Substitutions in an antibody Fv directed at a HEPN domain-containing protein

The starting design was an antibody Fv that sat against a largely helical surface of a HEPN domain-containing protein from candidate division MSBL1. All structures and effects described here were predicted by a structural model and, though plausible, have not been verified by measurement.

Target sequence: MDDLEELEFKDEESAFRTAKKLQKEAMKMLREGDIRNAAEKAWGTTLNAVRGAILAKRIAEPGDLEVSTGVSKNIREAVPENLVDEYFKRMGELHGACFYNGVCTGVERDIRRTGDIVRKFKEEARK

Starting design: VH: QVQLVQSGAEVKKPGASVKVSCKASGYDFLELFIHWVRQAPGQRPEWMGWIFVGSSLIKYSQKFQDRVNLTRDTSASTVFMELINLRFEDTAIYYCIRDVEFGPWGQGTLVTVSS VL: EIVLTQSPLSLPVTLGQPASISCRSSQDVYYKNAGNFLNWFQQRPGQSPRRLIYKASNRDSGVPDRFSGSGSGTDFTLRISRVEAEDIGVYYCMQTRDFPATFGQGTRLEIK

The predicted pose of the binder on its target:
């Protein structure tokens, strides 16, 4: 069973804690040469960072954010356009292209940069 | 309820182009991952490419990359597949398909290439 | 690219009896910790394909429990425990383990 969807994100703090855990897992998988699972974990990291920002701003309830559609509807109100663009870029490249379709060209850099992306979402959550 | 509605059947001459539309409803359009597949009469389905709407990330089958162009119109919640320099063997039903694992399929668009 | 070979290509069955369709891949479709990237589709006469099974063994939403998928690596089977009249059509396996996605030749299921 994939634990990504079952991880806790009741509030801002728990969402960012989950993101940190998933990023550690992503980096471990990347070091082991498991690029498709590393990409999916980095996507889960990104998703939970967005959940954290949305919850911090009280834009939606945790239940509304259980699926990506609920996150996608609310992200534009929570963060600047450049972070919205990053979220959708990662949905396409890490989740869709690499994990599900085996097209992983250039994704190692994006996986490694995920920590920086989490920090940017956390900064926005505080505003 | 997920729904993909494609444009109607088309008849084209060899050397012409066709542009098939696929309108999505029931989603946030920017999160859509859309495959395009064709099925010639009596043949297995053949993957042509995909587009991720949210970032305009596109991947083409090597067979089609010189002749196919995938685009989107966010204001109309529509993606398009254009195939140029049509040949008789391009006669097929063309499908758009939602989901990274080939979930819901559109109703199909018959493109007939005849002289 | 991965070639999928289905057998049989034509499958006449008696209503109420079981049916099995084989799909063999030219390369392993398993990916460590993610499973087998092999799906099954049903195409009823005059209709678009419908996904039945994803990741080799998971039934899609709304698919009757008489359909099941099994196998791993290079050998996969779709089973229908009791064939019903609405099961007539063509069945395809498809893989997304390696780019590009590819389909099997199809198996035409017909009632005797």
């Amino acid at each position: 069973m994939d634990d990504l969807e079952e991880l806790e994100f009741k509030d801002e703090e728990s969402a960012f804690r989950t993101a940190k855990k998933l990023q550690k897992e992503a980096m471990k998988m990347l070091r082991e040469g498991d690029i498709r699972n590393a990409a999916e974990k980095a996507w889960g990291t990104t998703l939970n960072a967005v959940r954290g920002a949305i919850l911090a701003k009280r834009i939606a309830e945790p239940g509304d954010l259980e699926v990506s559609t609920g996150v996608s509807k609310n992200i534009r109100e929570a963060v600047p356009e450049n972070l919205v663009d990053e979220y959708f870029k990662r949905m396409g490249e890490l989740h869709g292209a690499c994990f599900y379709n085996g097209v992983c060209t250039g994704v190692e850099r994006d996986i490694r940069r995920t920590g920086d992306i989490v920090r940017k979402f956390k900064e926005e959550a505080r505003k | 309820q997920v729904q993909l509605v494609q444009s109607g059947a088309e008849v084209k001459k060899p050397g012409a182009s066709v542009k098939v539309s696929c309108k999505a409803s029931g989603y946030d359009f920017l999160e859509l991952f859309i495959h395009w597949v064709r099925q010639a009469p009596g043949q297995r389905p053949e993957w042509m490419g995909w587009i991720f709407v949210g970032s305009s990330l596109i991947k083409y089958s090597q067979k089609f990359q010189d002749r196919v162009n995938l685009t989107r119109d966010t204001s109309a919640s529509t993606v398009f597949m254009e195939l140029i320099n049509l040949r008789f063997e391009d006669t097929a039903i063309y499908y758009c398909i939602r989901d990274v694992e080939f979930g819901p399929w559109g109703q199909g668009t018959l493109v007939t290439v005849s002289s | 690219e991965i070639v999928l070979t289905q057998s049989p290509l034509s499958l006449p069955v008696t209503l109420g009896q079981p049916a099995s369709i084989s799909c063999r891949s030219s390369q392993d479709v398993y990916y460590k910790n993610a499973g087998n990237f092999l799906n099954w589709f049903q195409q009823r006469p005059g209709q678009s394909p419908r996904r039945l099974i994803y990741k080799a063994s998971n039934r899609d939403s709304g698919v009757p429990d008489r359909f099941s998928g099994s196998g791993s690596g290079t050998d996969f089977t779709l089973r229908i425990s009791r064939v019903e009249a609405e099961d007539i059509g063509v069945y395809y396996c498809m893989q997304t383990r390696d780019f590009p996605a590819t389909f099997g030749q199809g198996t035409r299921l017909e009632i005797k």

Residues are numbered sequentially along each chain, not by an antibody scheme. Heavy-chain L30, F33, W50, F52 and L57 lay along the target helix from F88 to A97, while heavy-chain E31 hydrogen-bonded to target T69 and S72 and CDR-H3 rested against target Y100. The light-chain loops CDR-L1 and CDR-L3 gathered around target D34, R36 and N37 and reached target F99 and V103. Each variant was compared with its parent, the best design up to that point.

The heavy-chain D28S variant was predicted to bind more strongly than the starting design. In CDR-H1, the aspartate had grazed target S72 and K73, and the serine only brushed target T69. Such faint contacts did not explain the gain. D28S was carried forward.

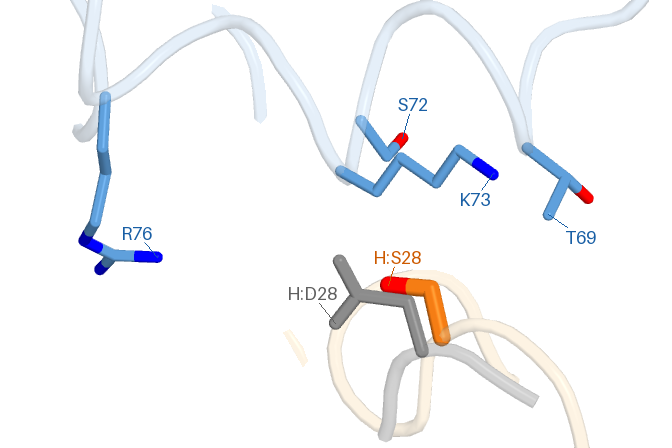
Heavy-chain D28S, with the old side chain in gray, the new one in orange and target T69, S72, K73 and R76 in blue. Each close-up shows one of several predicted models, with close polar atoms joined by dashes; the text follows the consensus of the predictions, so the two can differ.

Heavy-chain G54V rendered the Fv a weaker predicted binder than the parent. The CDR-H2 glycine had scarcely reached target F88, whereas valine packed against it. The added hydrophobic contact may have been outweighed by crowding, or by the loss of a backbone shape that glycine adopts easily. Glycine was retained.

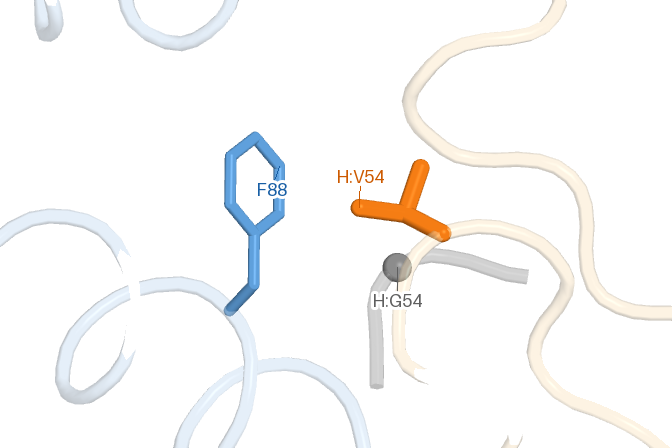
Heavy-chain G54V beside target F88.

For heavy-chain E31F+F33Y, predicted binding moved sharply downward. In CDR-H1, E31 had hydrogen-bonded to target S68, T69 and S72 and lain against M91; phenylalanine left that site for target D85. The ring at heavy-chain position 33 moved from target G96 to E93, and heavy-chain L30 lost target F88. The larger side chains perhaps unseated the loop, and neither was kept.

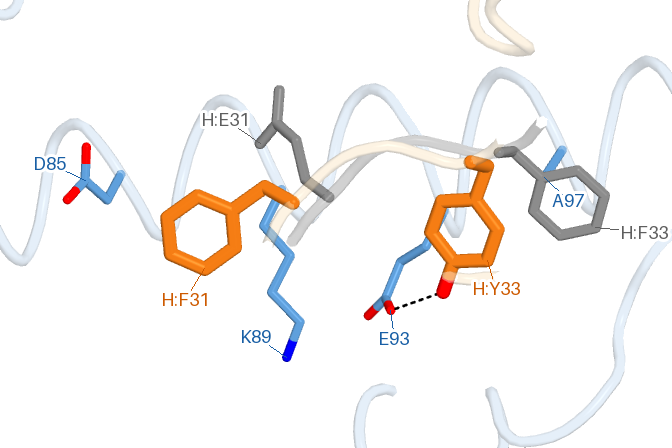
Heavy-chain E31F+F33Y with target D85, K89, E93 and A97, the old binder laid onto the new pose.

Following heavy-chain L57E + light-chain N33T+F37L, the Fv was expected to bind far less tightly. The CDR-H2 leucine had covered target G92 and E93; glutamate hydrogen-bonded to the backbone of E93 but brought two negative charges together. In CDR-L1, T33 traded a hydrogen bond with target D34 for one with N37, and L37 largely lost the contact that phenylalanine had made with target R36. Repulsion and poorer packing were both plausible causes, and the parent stood.

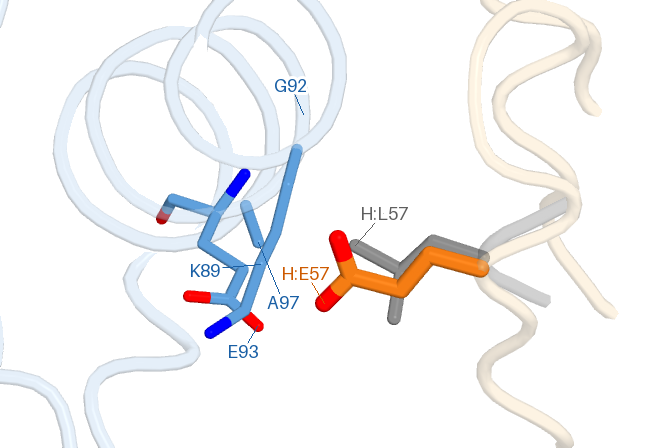
Heavy-chain L57E with target K89, G92, E93 and A97.

The heavy-chain G54R + light-chain N33D variant showed much weaker computed binding than the parent. The arginine formed a salt bridge with target D85, but the aspartate replaced a hydrogen bond to target D34 with a close approach of like charges. The pose shifted, and heavy-chain L30 left target F88. Either substitution could have been responsible, and both were dropped.

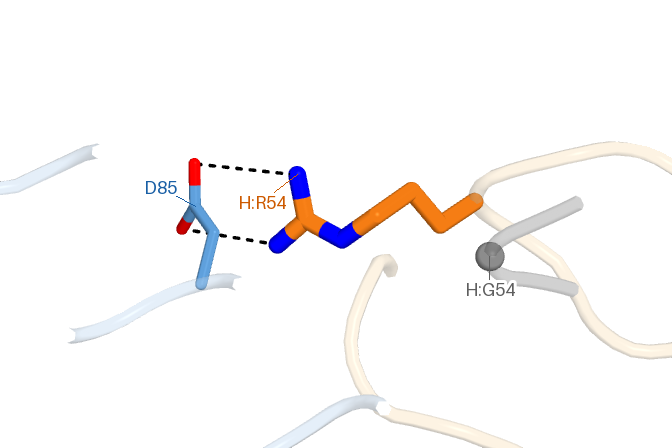
Heavy-chain G54R with target D85, the old binder laid onto the new pose.

Heavy-chain F33I made the Fv a far poorer predicted binder. The phenyl ring had lain on target G96, where the absence of a side chain leaves room for a flat group to approach the helix. The branched isoleucine met target G92 instead, while heavy-chain L30 lost target F88 and heavy-chain E31 lost hydrogen bonds to target S68 and the T69 backbone. This suggested that F33, which was retained, helped position the whole loop.

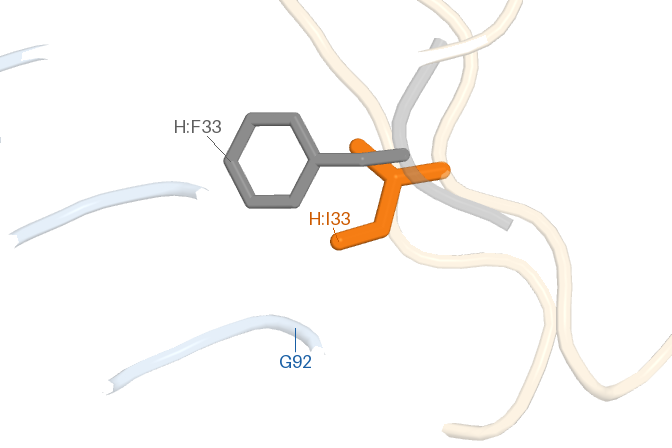
Heavy-chain F33I with target G92, the old binder laid onto the new pose.

For light-chain D98E, predicted binding showed no clear movement. The CDR-L3 aspartate had only skimmed target R36, and the longer glutamate found no lasting partner. With the charge preserved and little contact at stake, there was apparently little to change. The parent was kept.

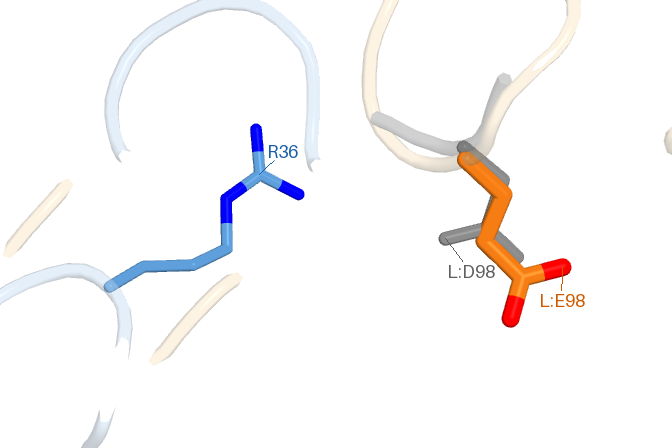
Light-chain D98E near target R36.

Following heavy-chain V100D, the Fv was expected to bind less tightly. The CDR-H3 valine had rested against the ring of target Y100, whereas aspartate made no stable contact with the target. A carboxylate, which prefers water, was probably a poor partner for that aromatic surface, and valine stayed.

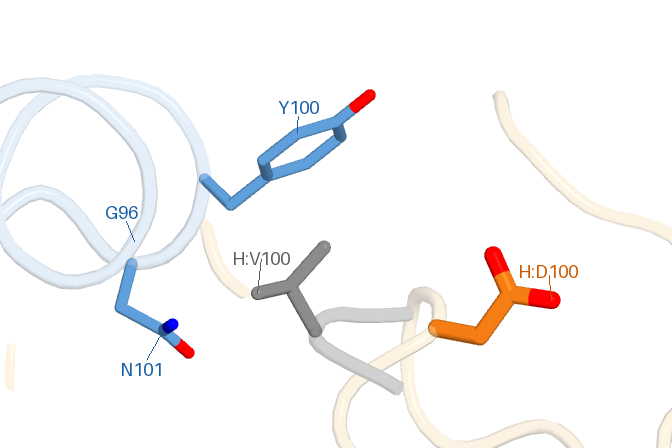
Heavy-chain V100D with target G96, Y100 and N101.

The heavy-chain L30E + light-chain K32R+F37W variant was predicted to bind more strongly than the parent. Heavy-chain E30 preserved leucine's packing against target F88 and added a salt bridge to target R76. Light-chain R32 kept lysine's contacts with target D34 and N37 and formed salt bridges with target E32 and D34. Light-chain W37 reached target F99 and Y100, where phenylalanine had lain against target R36. Complementary charges and a broader aromatic face may all have helped, although their shares could not be separated. All three were carried forward.

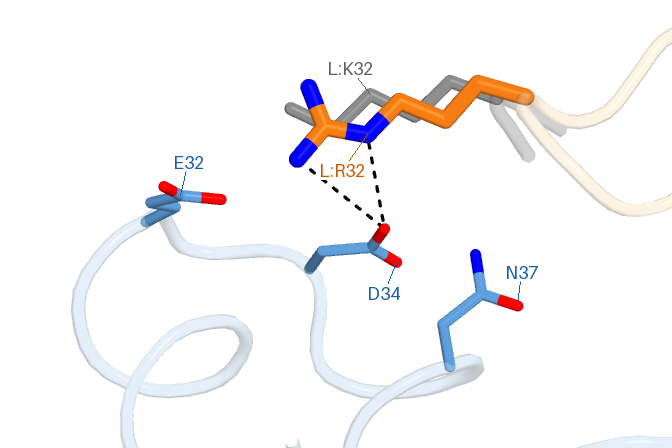
Light-chain K32R with target E32, D34 and N37.

Heavy-chain E31L + light-chain A34F rendered the Fv a stronger predicted binder than its new parent. Leucine gave up glutamate's hydrogen bonds yet still fitted against target S68, T69, S72 and M91, possibly filling the site without the cost of burying a charge. In CDR-L1, phenylalanine offered a larger surface to target F99, which alanine had already touched. Heavy-chain F33 gained target M91 and H95, although light-chain R32 lost its salt bridge to target D34 and heavy-chain E101 left target Y100. Neither substitution was tested alone, and both entered the parent.

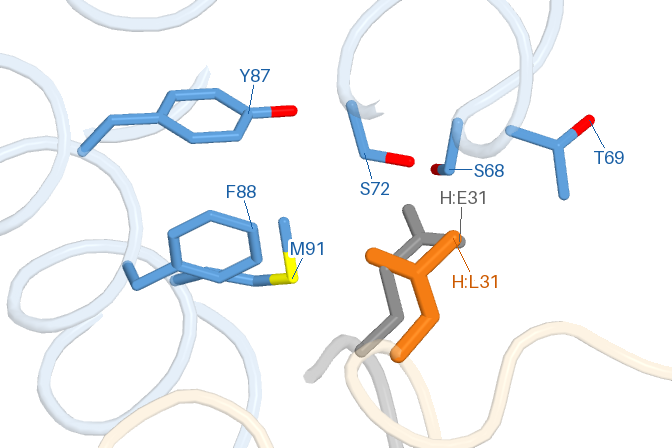
Heavy-chain E31L with target S68, T69, S72, Y87, F88 and M91.

For heavy-chain Y27I, computed binding stayed about level. The CDR-H1 tyrosine had leaned on target T69, and isoleucine made no persistent contact. A salt bridge from heavy-chain K59 to target E93 and some neighbouring packing also disappeared, so the contacts did not account for the neutral result. Tyrosine was retained.

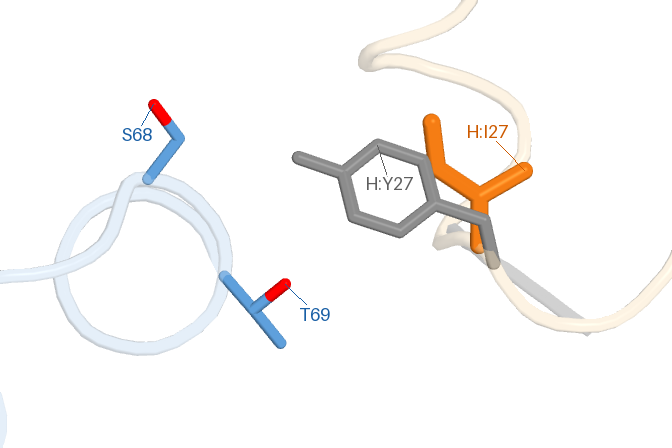
Heavy-chain Y27I near target S68 and T69.

Following heavy-chain L31I+F52P + light-chain W37D, the Fv was predicted to bind far less tightly. Heavy-chain I31 met target F88 instead of the site leucine had filled. In CDR-H2, F52 had spanned target F88, M91 and G92, and proline held none of them. Light-chain D37 formed a salt bridge with target R36 but gave up tryptophan's packing against target R36, F99 and Y100. The pose shifted, perhaps because both chains had lost aromatic support, and the variant was set aside.

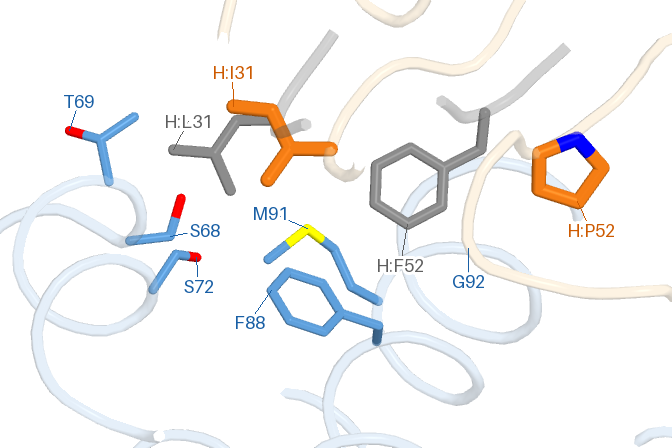
Heavy-chain L31I+F52P with target S68, T69, S72, F88, M91 and G92.

The heavy-chain E30W variant was expected to bind more weakly than the parent. Tryptophan forfeited the salt bridge to target R76 and, despite its size, made only glancing contact with target F88. The position appeared better served by a flexible acidic side chain able to reach both, and E30 stayed.

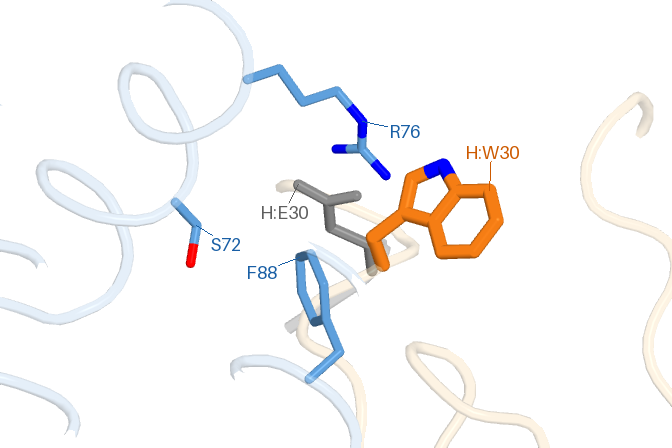
Heavy-chain E30W with target S72, R76 and F88.

Heavy-chain Y27R+L31V+F52M left the Fv a much weaker predicted binder. Arginine lost tyrosine's contact with target T69, valine kept only target M91 among leucine's partners, and methionine held target M91 and G92 but not F88. Because Y27I had been tolerated, reduced packing at heavy-chain positions 31 and 52 seemed the likelier cause, though an effect of the new charge could not be excluded. None was kept.

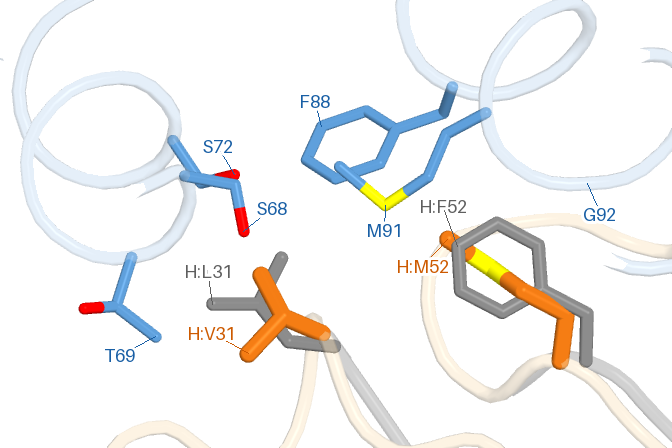
Heavy-chain L31V+F52M with target S68, T69, S72, F88, M91 and G92.

For heavy-chain G54F + light-chain F99V, predicted binding fell steeply. Heavy-chain F54 pressed against target F88, as valine had earlier, and heavy-chain E30 lost its own contact with that ring. In CDR-L3, phenylalanine had packed against target V103, whereas the shorter valine only grazed target N101, G102 and V103. Crowding at one site and a gap at the other may have combined, and the parent was unchanged.

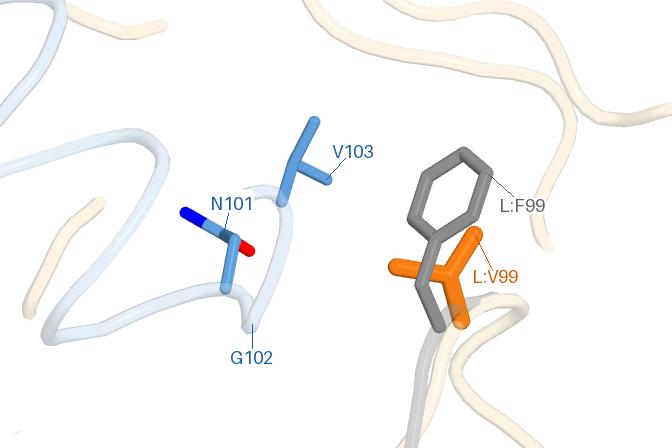
Light-chain F99V with target N101, G102 and V103.

Following heavy-chain F52L + light-chain R97V, the Fv was expected to bind much less tightly. Leucine retained target G92 but lost F88 and M91, and heavy-chain F33 came away from target M91 and H95. In CDR-L3, valine preserved the backbone hydrogen bond to target R36 while removing a nearby positive charge. That change looked benign, which pointed to F52L without proving it responsible. Neither was adopted.

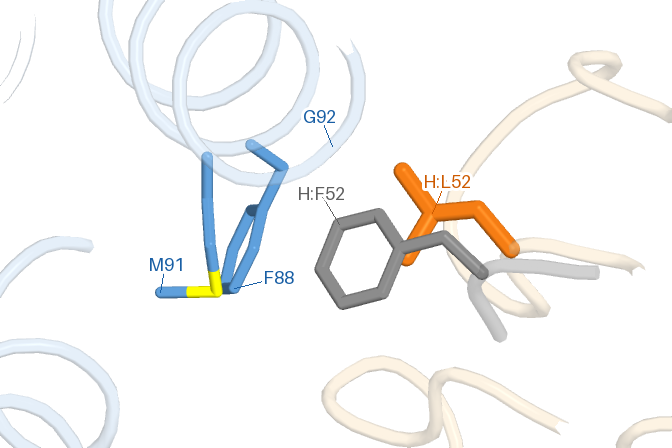
Heavy-chain F52L with target F88, M91 and G92.

The best design overall carried heavy-chain D28S+L30E+E31L and light-chain K32R+A34F+F37W. It was predicted to bind far better than the starting design, and its interface was modelled with confidence.

Final design: VH: QVQLVQSGAEVKKPGASVKVSCKASGYSFELLFIHWVRQAPGQRPEWMGWIFVGSSLIKYSQKFQDRVNLTRDTSASTVFMELINLRFEDTAIYYCIRDVEFGPWGQGTLVTVSS VL: EIVLTQSPLSLPVTLGQPASISCRSSQDVYYRNFGNWLNWFQQRPGQSPRRLIYKASNRDSGVPDRFSGSGSGTDFTLRISRVEAEDIGVYYCMQTRDFPATFGQGTRLEIK

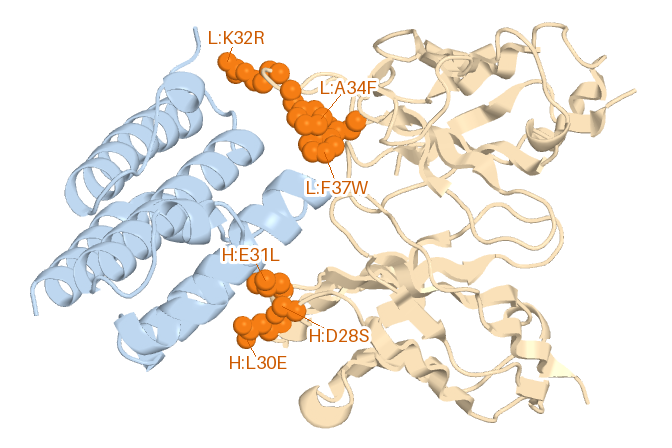
The final complex, with the target in pale blue, the binder in pale orange and side chains that differ from the start as orange spheres.

Taken together, the predictions favored aromatic side chains along the target helix from F88 to G96, particularly phenylalanine at heavy-chain positions 33 and 52. Every variant that replaced either fared far worse, although only F33 was changed alone. They also favored heavy-chain serine over aspartate at 28, glycine at 54 and nonpolar valine at 100 against target Y100. Combined substitutions supported leucine at heavy-chain 31 against target S68, T69, S72 and M91, large aromatics at light-chain 34 and 37 over target F99 and Y100, and phenylalanine at light-chain 99 beside target V103. Around this packing, the preferred charges complemented the target, with heavy-chain E30 facing target R76 and light-chain R32 facing target E32. The predictions argued against smaller replacements for the interface aromatics, added bulk at heavy-chain 54, tryptophan at heavy-chain 30, aspartate at heavy-chain 100 and, less certainly, acidic residues next to target D34 or E93.